The target is an HPr domain-containing protein from Eubacteriales.

Target sequence: MHKLKICFRQPEDITEFVDIVNQFEYDVDLKSGKNIVDAKSLLGVIAISKADGVELVIHSDECQELLDRLQSYARDRKIA

Starting nanobody, numbered sequentially along the chain: QVQLVESGGGLVQAGGSLRLSCAASGFTSSELLMRWYRQAPGKEREWVAAIFWLVGSTYYADSVKGRFTISRDNAKNTVYLQMNSLKPEDTAVYYCNVREFVGGRLVNDYWGQGTQVTVSA

Computed backbone of the complex, before any changes:
Amino acid sequence: MHKLKICFRQPEDITEFVDIVNQFEYDVDLKSGKNIVDAKSLLGVIAISKADGVELVIHSDECQELLDRLQSYARDRKIA
Amino acid sequence: QVQLVESGGGLVQAGGSLRLSCAASGFTSSELLMRWYRQAPGKEREWVAAIFWLVGSTYYADSVKGRFTISRDNAKNTVYLQMNSLKPEDTAVYYCNVREFVGGRLVNDYWGQGTQVTVSA
Repeated sequence: MHKLKICFRQPEDITEFVDIVNQFEYDVDLKSGKNIVDAKSLLGVIAISKADGVELVIHSDECQELLDRLQSYARDRKIA
Repeated sequence: QVQLVESGGGLVQAGGSLRLSCAASGFTSSELLMRWYRQAPGKEREWVAAIFWLVGSTYYADSVKGRFTISRDNAKNTVYLQMNSLKPEDTAVYYCNVREFVGGRLVNDYWGQGTQVTVSA
């Protein structure tokens, strides 16, 4: 199980994020405080997307490809 | 069957205001991302603002934050762009765009015909 803090800066970030997550079979959630939504649900992700401290929770030990695909949404991402 | 009808463009002096409307019909999904774009002569189309129809979340390009407001009227199936403190650099053809999703997948991407906004000094 892996966790990553994420940020959505524009609406296409949300729709592209959901599309990427839907390409993987394992479960993926977004969490903000007590609120948890399925990261494969566009409406759920929209509803949580403006909250501070949105955290991605990946329910797989082998998720490096998903993590690599999602680097642009990381809250503390490093850009050269 | 899907129709986007823009209106509200025109000529206005710098510092003035305009409200654009985009009346939308024929959609079968409530998963809609509605956007305003603009295109000045000789330039690429530029994103301005967006709203997710059902949730109401709004987004703005940095160049228009604080001056432009996107909103919706569910009863009229209409999206508005209120443009305040207009500048000559806001001069462009403004396009309404709607992306329709089903089950989180993009299924359609529709564009209006555009409405001209001209801001004189």

All structures and binding outcomes here are computed from modelled interfaces, and none is measured.

## Candidate 1

The binder takes E31K in CDR1, plus S57V and Y59R in CDR2. E31 rests on target L43, S57 grazes I46 and K50, and Y59 lies against Q10, P11 and K50. Does this candidate gain or lose affinity?

Prediction: It loses affinity, so the parent sequence stays. The model cannot place it reliably. Arginine near target K50 may be unwelcome, but the three effects cannot be separated.

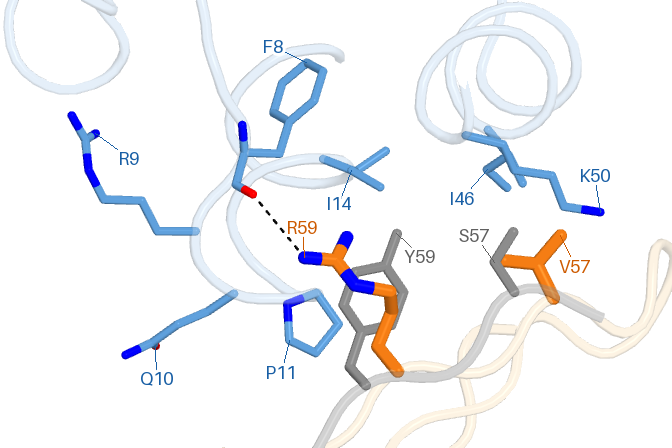
Y59R and S57V near target P11, I46 and K50, with old side chains gray, new ones orange and target residues blue. Here and below, any dashes link polar atoms that lie close in one sampled model; some don't hold up in repeat predictions, and the text doesn't count them.

## Candidate 2

Next come S30D, L54I and V107I, one in each CDR. Only L54 steadily touches the target, at L43. Do these mutations damage the interface?

Prediction: No, binding likely holds about level, and the parent sequence is kept. I54 still meets target L43, as suits a similar hydrophobic side chain, while D30 and I107 form no lasting contacts.

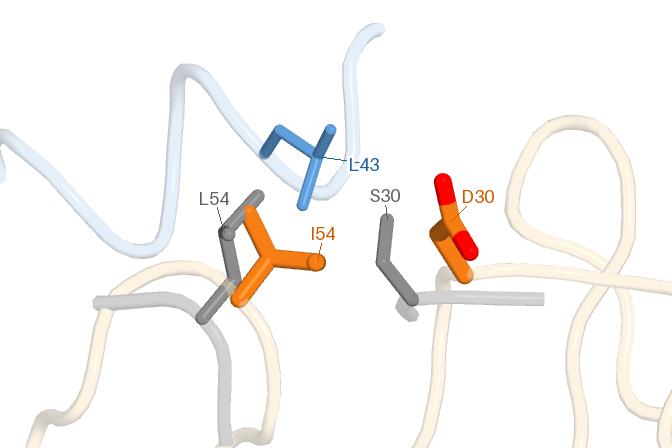
L54I and S30D, with target L43.

## Candidate 3

Consider R35Y, F52L and Y59L. Binder R35 forms a salt bridge with target E12, F52 covers P11, I14, T15 and I46, and Y59 meets Q10, P11 and K50. Does the candidate hold on as well as before?

Prediction: No, it holds on less well and is dropped. Its placement is uncertain. Losing a charge pair and two aromatic rings offers several possible causes.

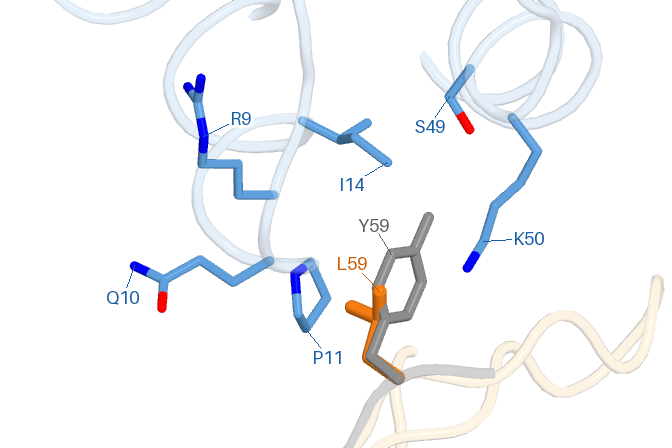
Y59L, overlaid on the parent's pose, near target Q10, P11 and K50.

## Candidate 4

G104N adds a polar side chain in CDR3, where glycine only brushes target V18 and L42. Does it reduce affinity?

Prediction: Yes, it reduces it, and the parent sequence stands. No dependable binding mode emerges. This loop may need glycine's flexibility in its present setting.

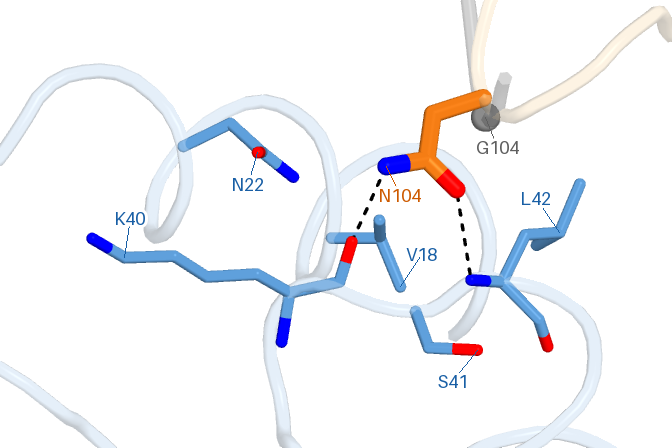
G104N near target V18, K40, S41 and L42.

## Candidate 5

Now take E31D, L33E and F52K. Binder E31 touches target L43, L33 touches P11, and F52 spans P11, I14, T15 and I46. If built, would this candidate beat the parent sequence?

Prediction: Probably not; it would fall short and is set aside. Its position is unresolved. Charges on a largely nonpolar patch plausibly cost more in lost hydration than they repay.

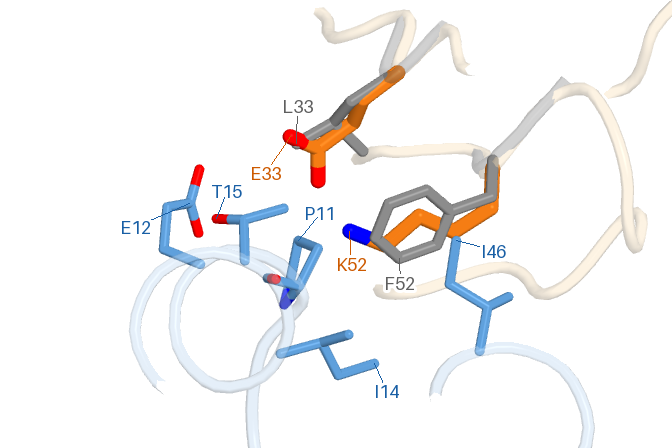
F52K and L33E, overlaid on the parent's pose, near target P11, I14 and I46.

## Candidate 6

F52P, L54I and S57G all fall in CDR2. F52 sits on target P11, I14, T15 and I46, L54 sits on L43, and S57 skims I46 and K50. Does affinity rise or fall?

Prediction: It falls, and the parent sequence remains. The complex is poorly defined. Since L54I is tolerated in candidate 2, suspicion rests on the proline and glycine, which could reshape the loop.

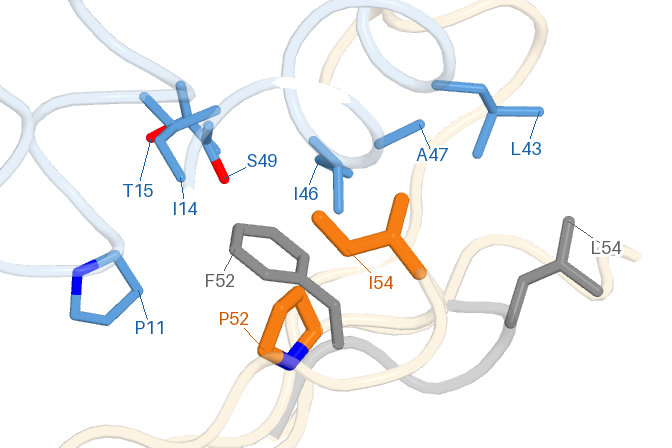
F52P and L54I, overlaid on the parent's pose, near target I14, L43 and I46.

## Candidate 7

L33T, V55S and F101L shrink a side chain in each CDR. Binder L33 contacts target P11, V55 contacts I46, and F101 contacts T15 and L42. Is the interface harmed?

Prediction: Yes, binding likely suffers, so the set is discarded. No clear arrangement appears. Reduced hydrophobic coverage could be responsible, though no single mutation can be blamed.

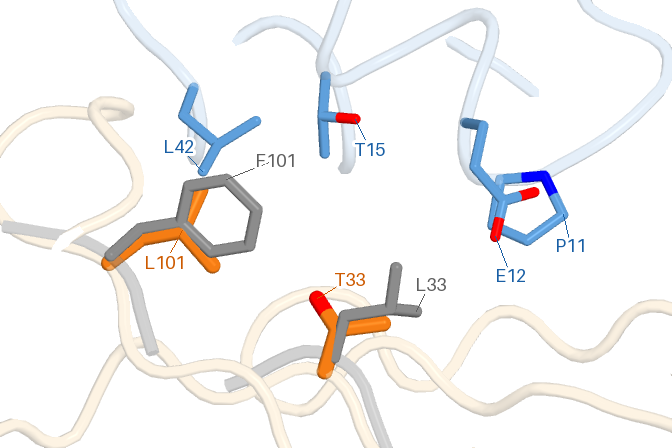
F101L and L33T, overlaid on the parent's pose, near target P11, T15 and L42.

## Candidate 8

G104L puts a hydrophobic side chain where the binder's glycine grazes target V18 and L42. Does the candidate grip as well as before?

Prediction: No, it grips less well and is not kept. The model leaves its docking uncertain. With asparagine also unfavorable here, this parent sequence may have little room for a side chain.

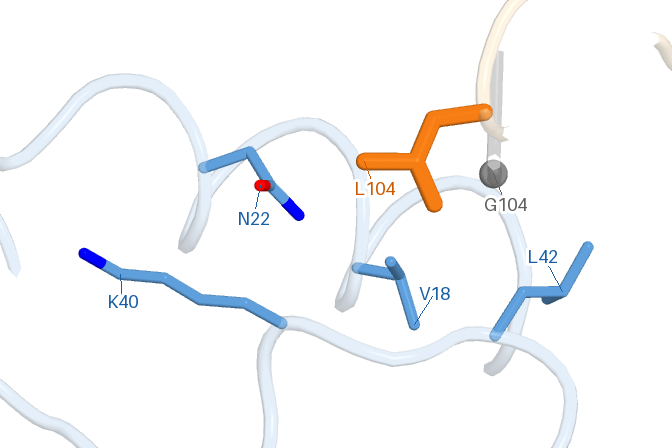
G104L near target V18, N22 and L42.

## Candidate 9

V55F enlarges the CDR2 residue resting against target I46. Does that lower affinity?

Prediction: Yes, it lowers it, and valine stays. There is no trustworthy structure to inspect, but the ring may be too bulky beside the target's helix.

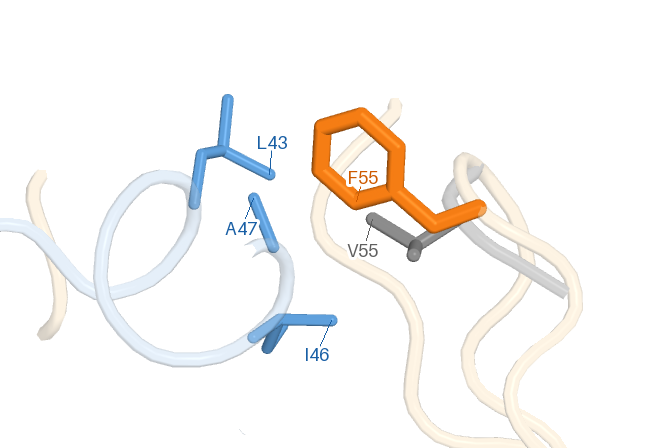
V55F near target L43, I46 and A47.

## Candidate 10

F52Y adds a hydroxyl to the binder ring lying over target P11, I14, T15 and I46. Would it outperform the parent sequence?

Prediction: Probably not; it would bind less well, so phenylalanine remains. The fit is unsettled, perhaps because the hydroxyl finds neither space nor a hydrogen-bond partner.

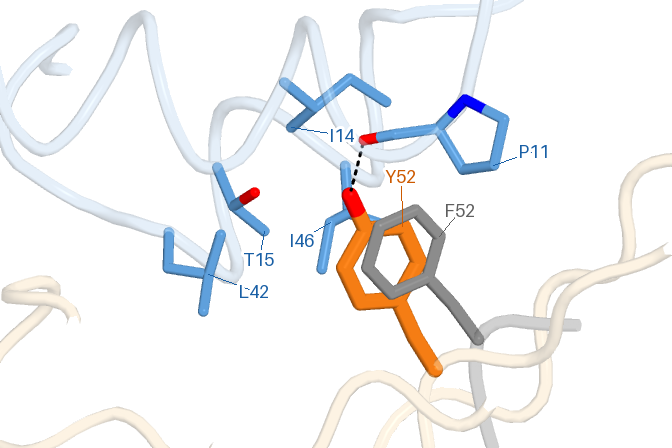
F52Y near target P11, I14, T15 and I46.

## Candidate 11

L33V shortens the CDR1 side chain that touches target P11. Is affinity gained or lost?

Prediction: It is lost, and leucine is retained. The binder has no clear seat on the target. Valine is still hydrophobic, so leucine's reach or shape probably matters.

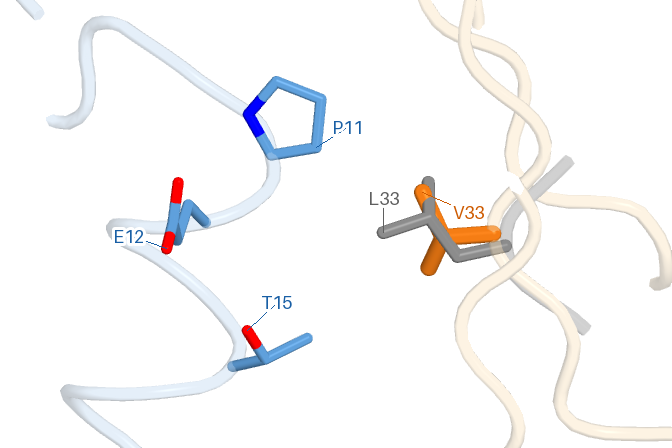
L33V near target P11, E12 and T15.

## Candidate 12

Here R35I and R99K accompany G104N. Binder R35 pairs with the charge of target E12, R99 lightly touches E12, and G104 brushes V18 and L42. Does this combination damage the interface?

Prediction: No, it likely benefits binding, and it becomes the parent sequence. I35 lies against target E12, which K99 still only grazes. N104 meets target S41 and hydrogen-bonds to the backbone of K40 and L42.

Elsewhere, binder Y37 gains a hydrogen bond to target E12, W47 reaches Q10, and Y59 reaches I14. Binder F52 and Y59 leave P11, and V55 leaves I46. Since G104N alone is unfavorable, its companions may allow a fit that asparagine can use.

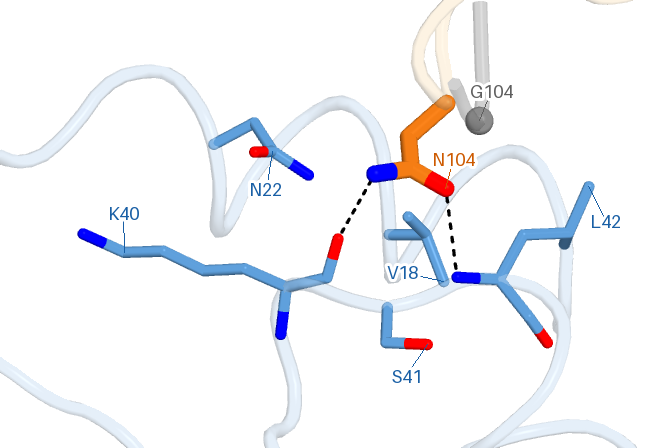
G104N beside target K40, S41 and L42.

## Candidate 13

F52N puts a small amide in place of the binder ring now covering target I14, T15 and I46. Does the candidate hold on as well as its parent?

Prediction: No, it holds on far less well and is dropped. No convincing complex forms in the model. Like the tyrosine result, this suggests that the patch favors a wholly nonpolar ring.

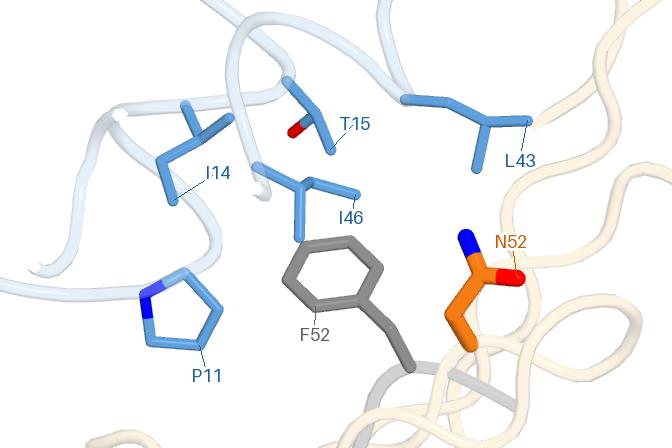
F52N near target I14, T15 and I46.

## Candidate 14

F101L, now alone, replaces the CDR3 ring that contacts target T15 and L42. Does it reduce affinity?

Prediction: No, it raises it greatly, and the mutation is carried forward. L101 keeps both contacts, while binder E31 and F52 gain target L42, and V55 gains L43. The smaller side chain may let neighboring loops settle closer. Candidate 7 includes the same mutation, but with different companions and a different parent.

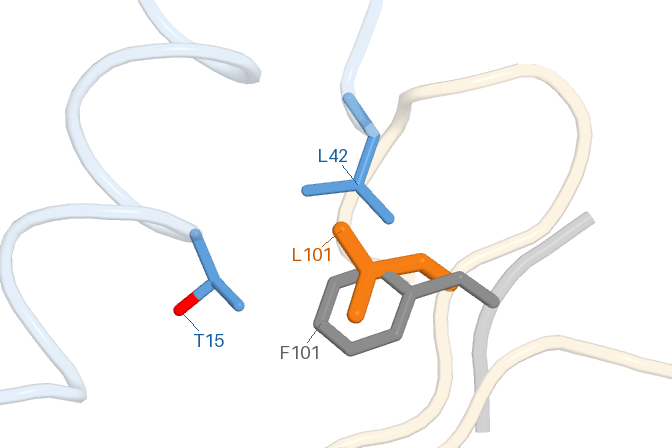
F101L beside target T15 and L42.

## Candidate 15

A50M, V55E and S57L alter CDR2. Binder A50 touches target P11, V55 touches L43 and I46, and S57 skims I46. Would this candidate beat the parent sequence?

Prediction: Probably not; it would fall far short and is discarded. The binder shifts: M50 contacts target P11 and I46, E55 keeps only L43, and L57 grazes L43. Binder I35, Y37 and F52 pick up contacts, but L33 loses target P11 and T15, and E31 loses L42. Extra bulk and a charge beside hydrophobic residues may together displace CDR1.

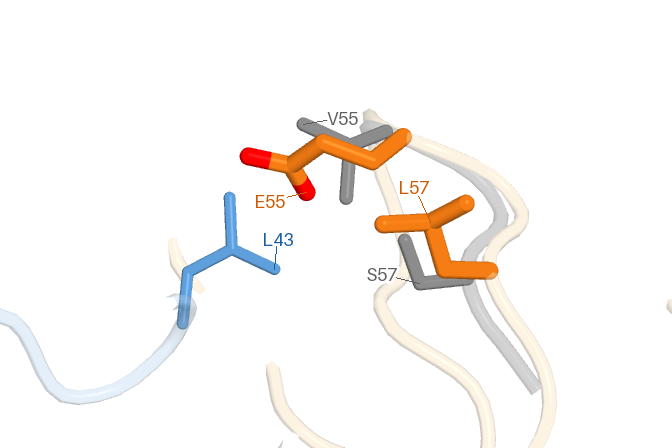
V55E and S57L near target L43, with the parent overlaid on the candidate's pose.

## Candidate 16

L106R changes a CDR3 residue that rests on target D19 and makes a backbone hydrogen bond to it. Does the binder gain or lose affinity?

Prediction: It gains affinity, giving a new parent sequence. R106 preserves both interactions and also reaches target T15, although binder V55 loses L43 and N104 loses its bond to K40. A positive side chain plausibly suits this acidic helix face, even though R106 shows no salt bridge.

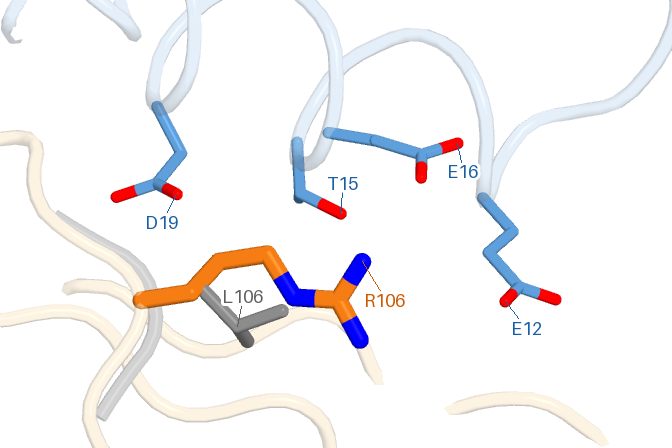
L106R near target E12, T15, E16 and D19.

## Candidate 17

Y59E replaces a CDR2 tyrosine that lies against target P11, I14 and K50 and hydrogen-bonds to S49. Does it hurt the interface?

Prediction: Yes, binding likely suffers badly, and tyrosine stays. The model finds no reliable placement. Any attraction to target K50 apparently cannot replace the ring's packing and the hydroxyl's bond.

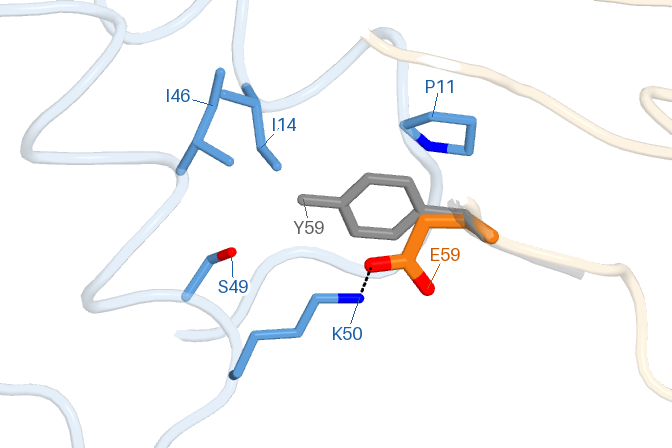
Y59E near target P11, I14, S49 and K50.

## What the predictions favor

The best design is candidate 16, carrying R35I, R99K, F101L, G104N and L106R. It is predicted to bind far better than the start, with a confidently modelled interface.

Its sequence: QVQLVESGGGLVQAGGSLRLSCAASGFTSSELLMIWYRQAPGKEREWVAAIFWLVGSTYYADSVKGRFTISRDNAKNTVYLQMNSLKPEDTAVYYCNVKELVGNRRVNDYWGQGTQVTVSA

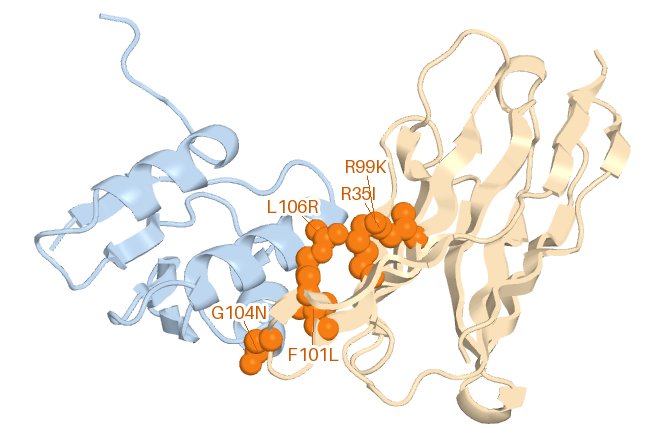
The whole final complex, with the target pale blue, the binder pale orange and side chains that differ from the start as orange spheres.

The predictions favor closely fitted hydrophobic side chains over target P11, I14, T15, L42 and I46. On the binder, that means leucine at 33 and 101, phenylalanine at 52, and compact valine at 55. Y59 adds both an aromatic surface and a hydrogen bond to target S49, while W47 and A50 help cover P11.

Around this center, the modelled interface is polar. Binder Y37 hydrogen-bonds to target E12, T58 makes a backbone bond to K50, and R105 and R106 engage D19, with R105 supplying the salt bridge. Asparagine at binder position 104 bonds to the target's L42 backbone, but is favored only in the company of R35I and R99K.

The predictions argue against replacing binder F52 or Y59, shortening L33, enlarging V55, or bringing new charges onto the target's hydrophobic center.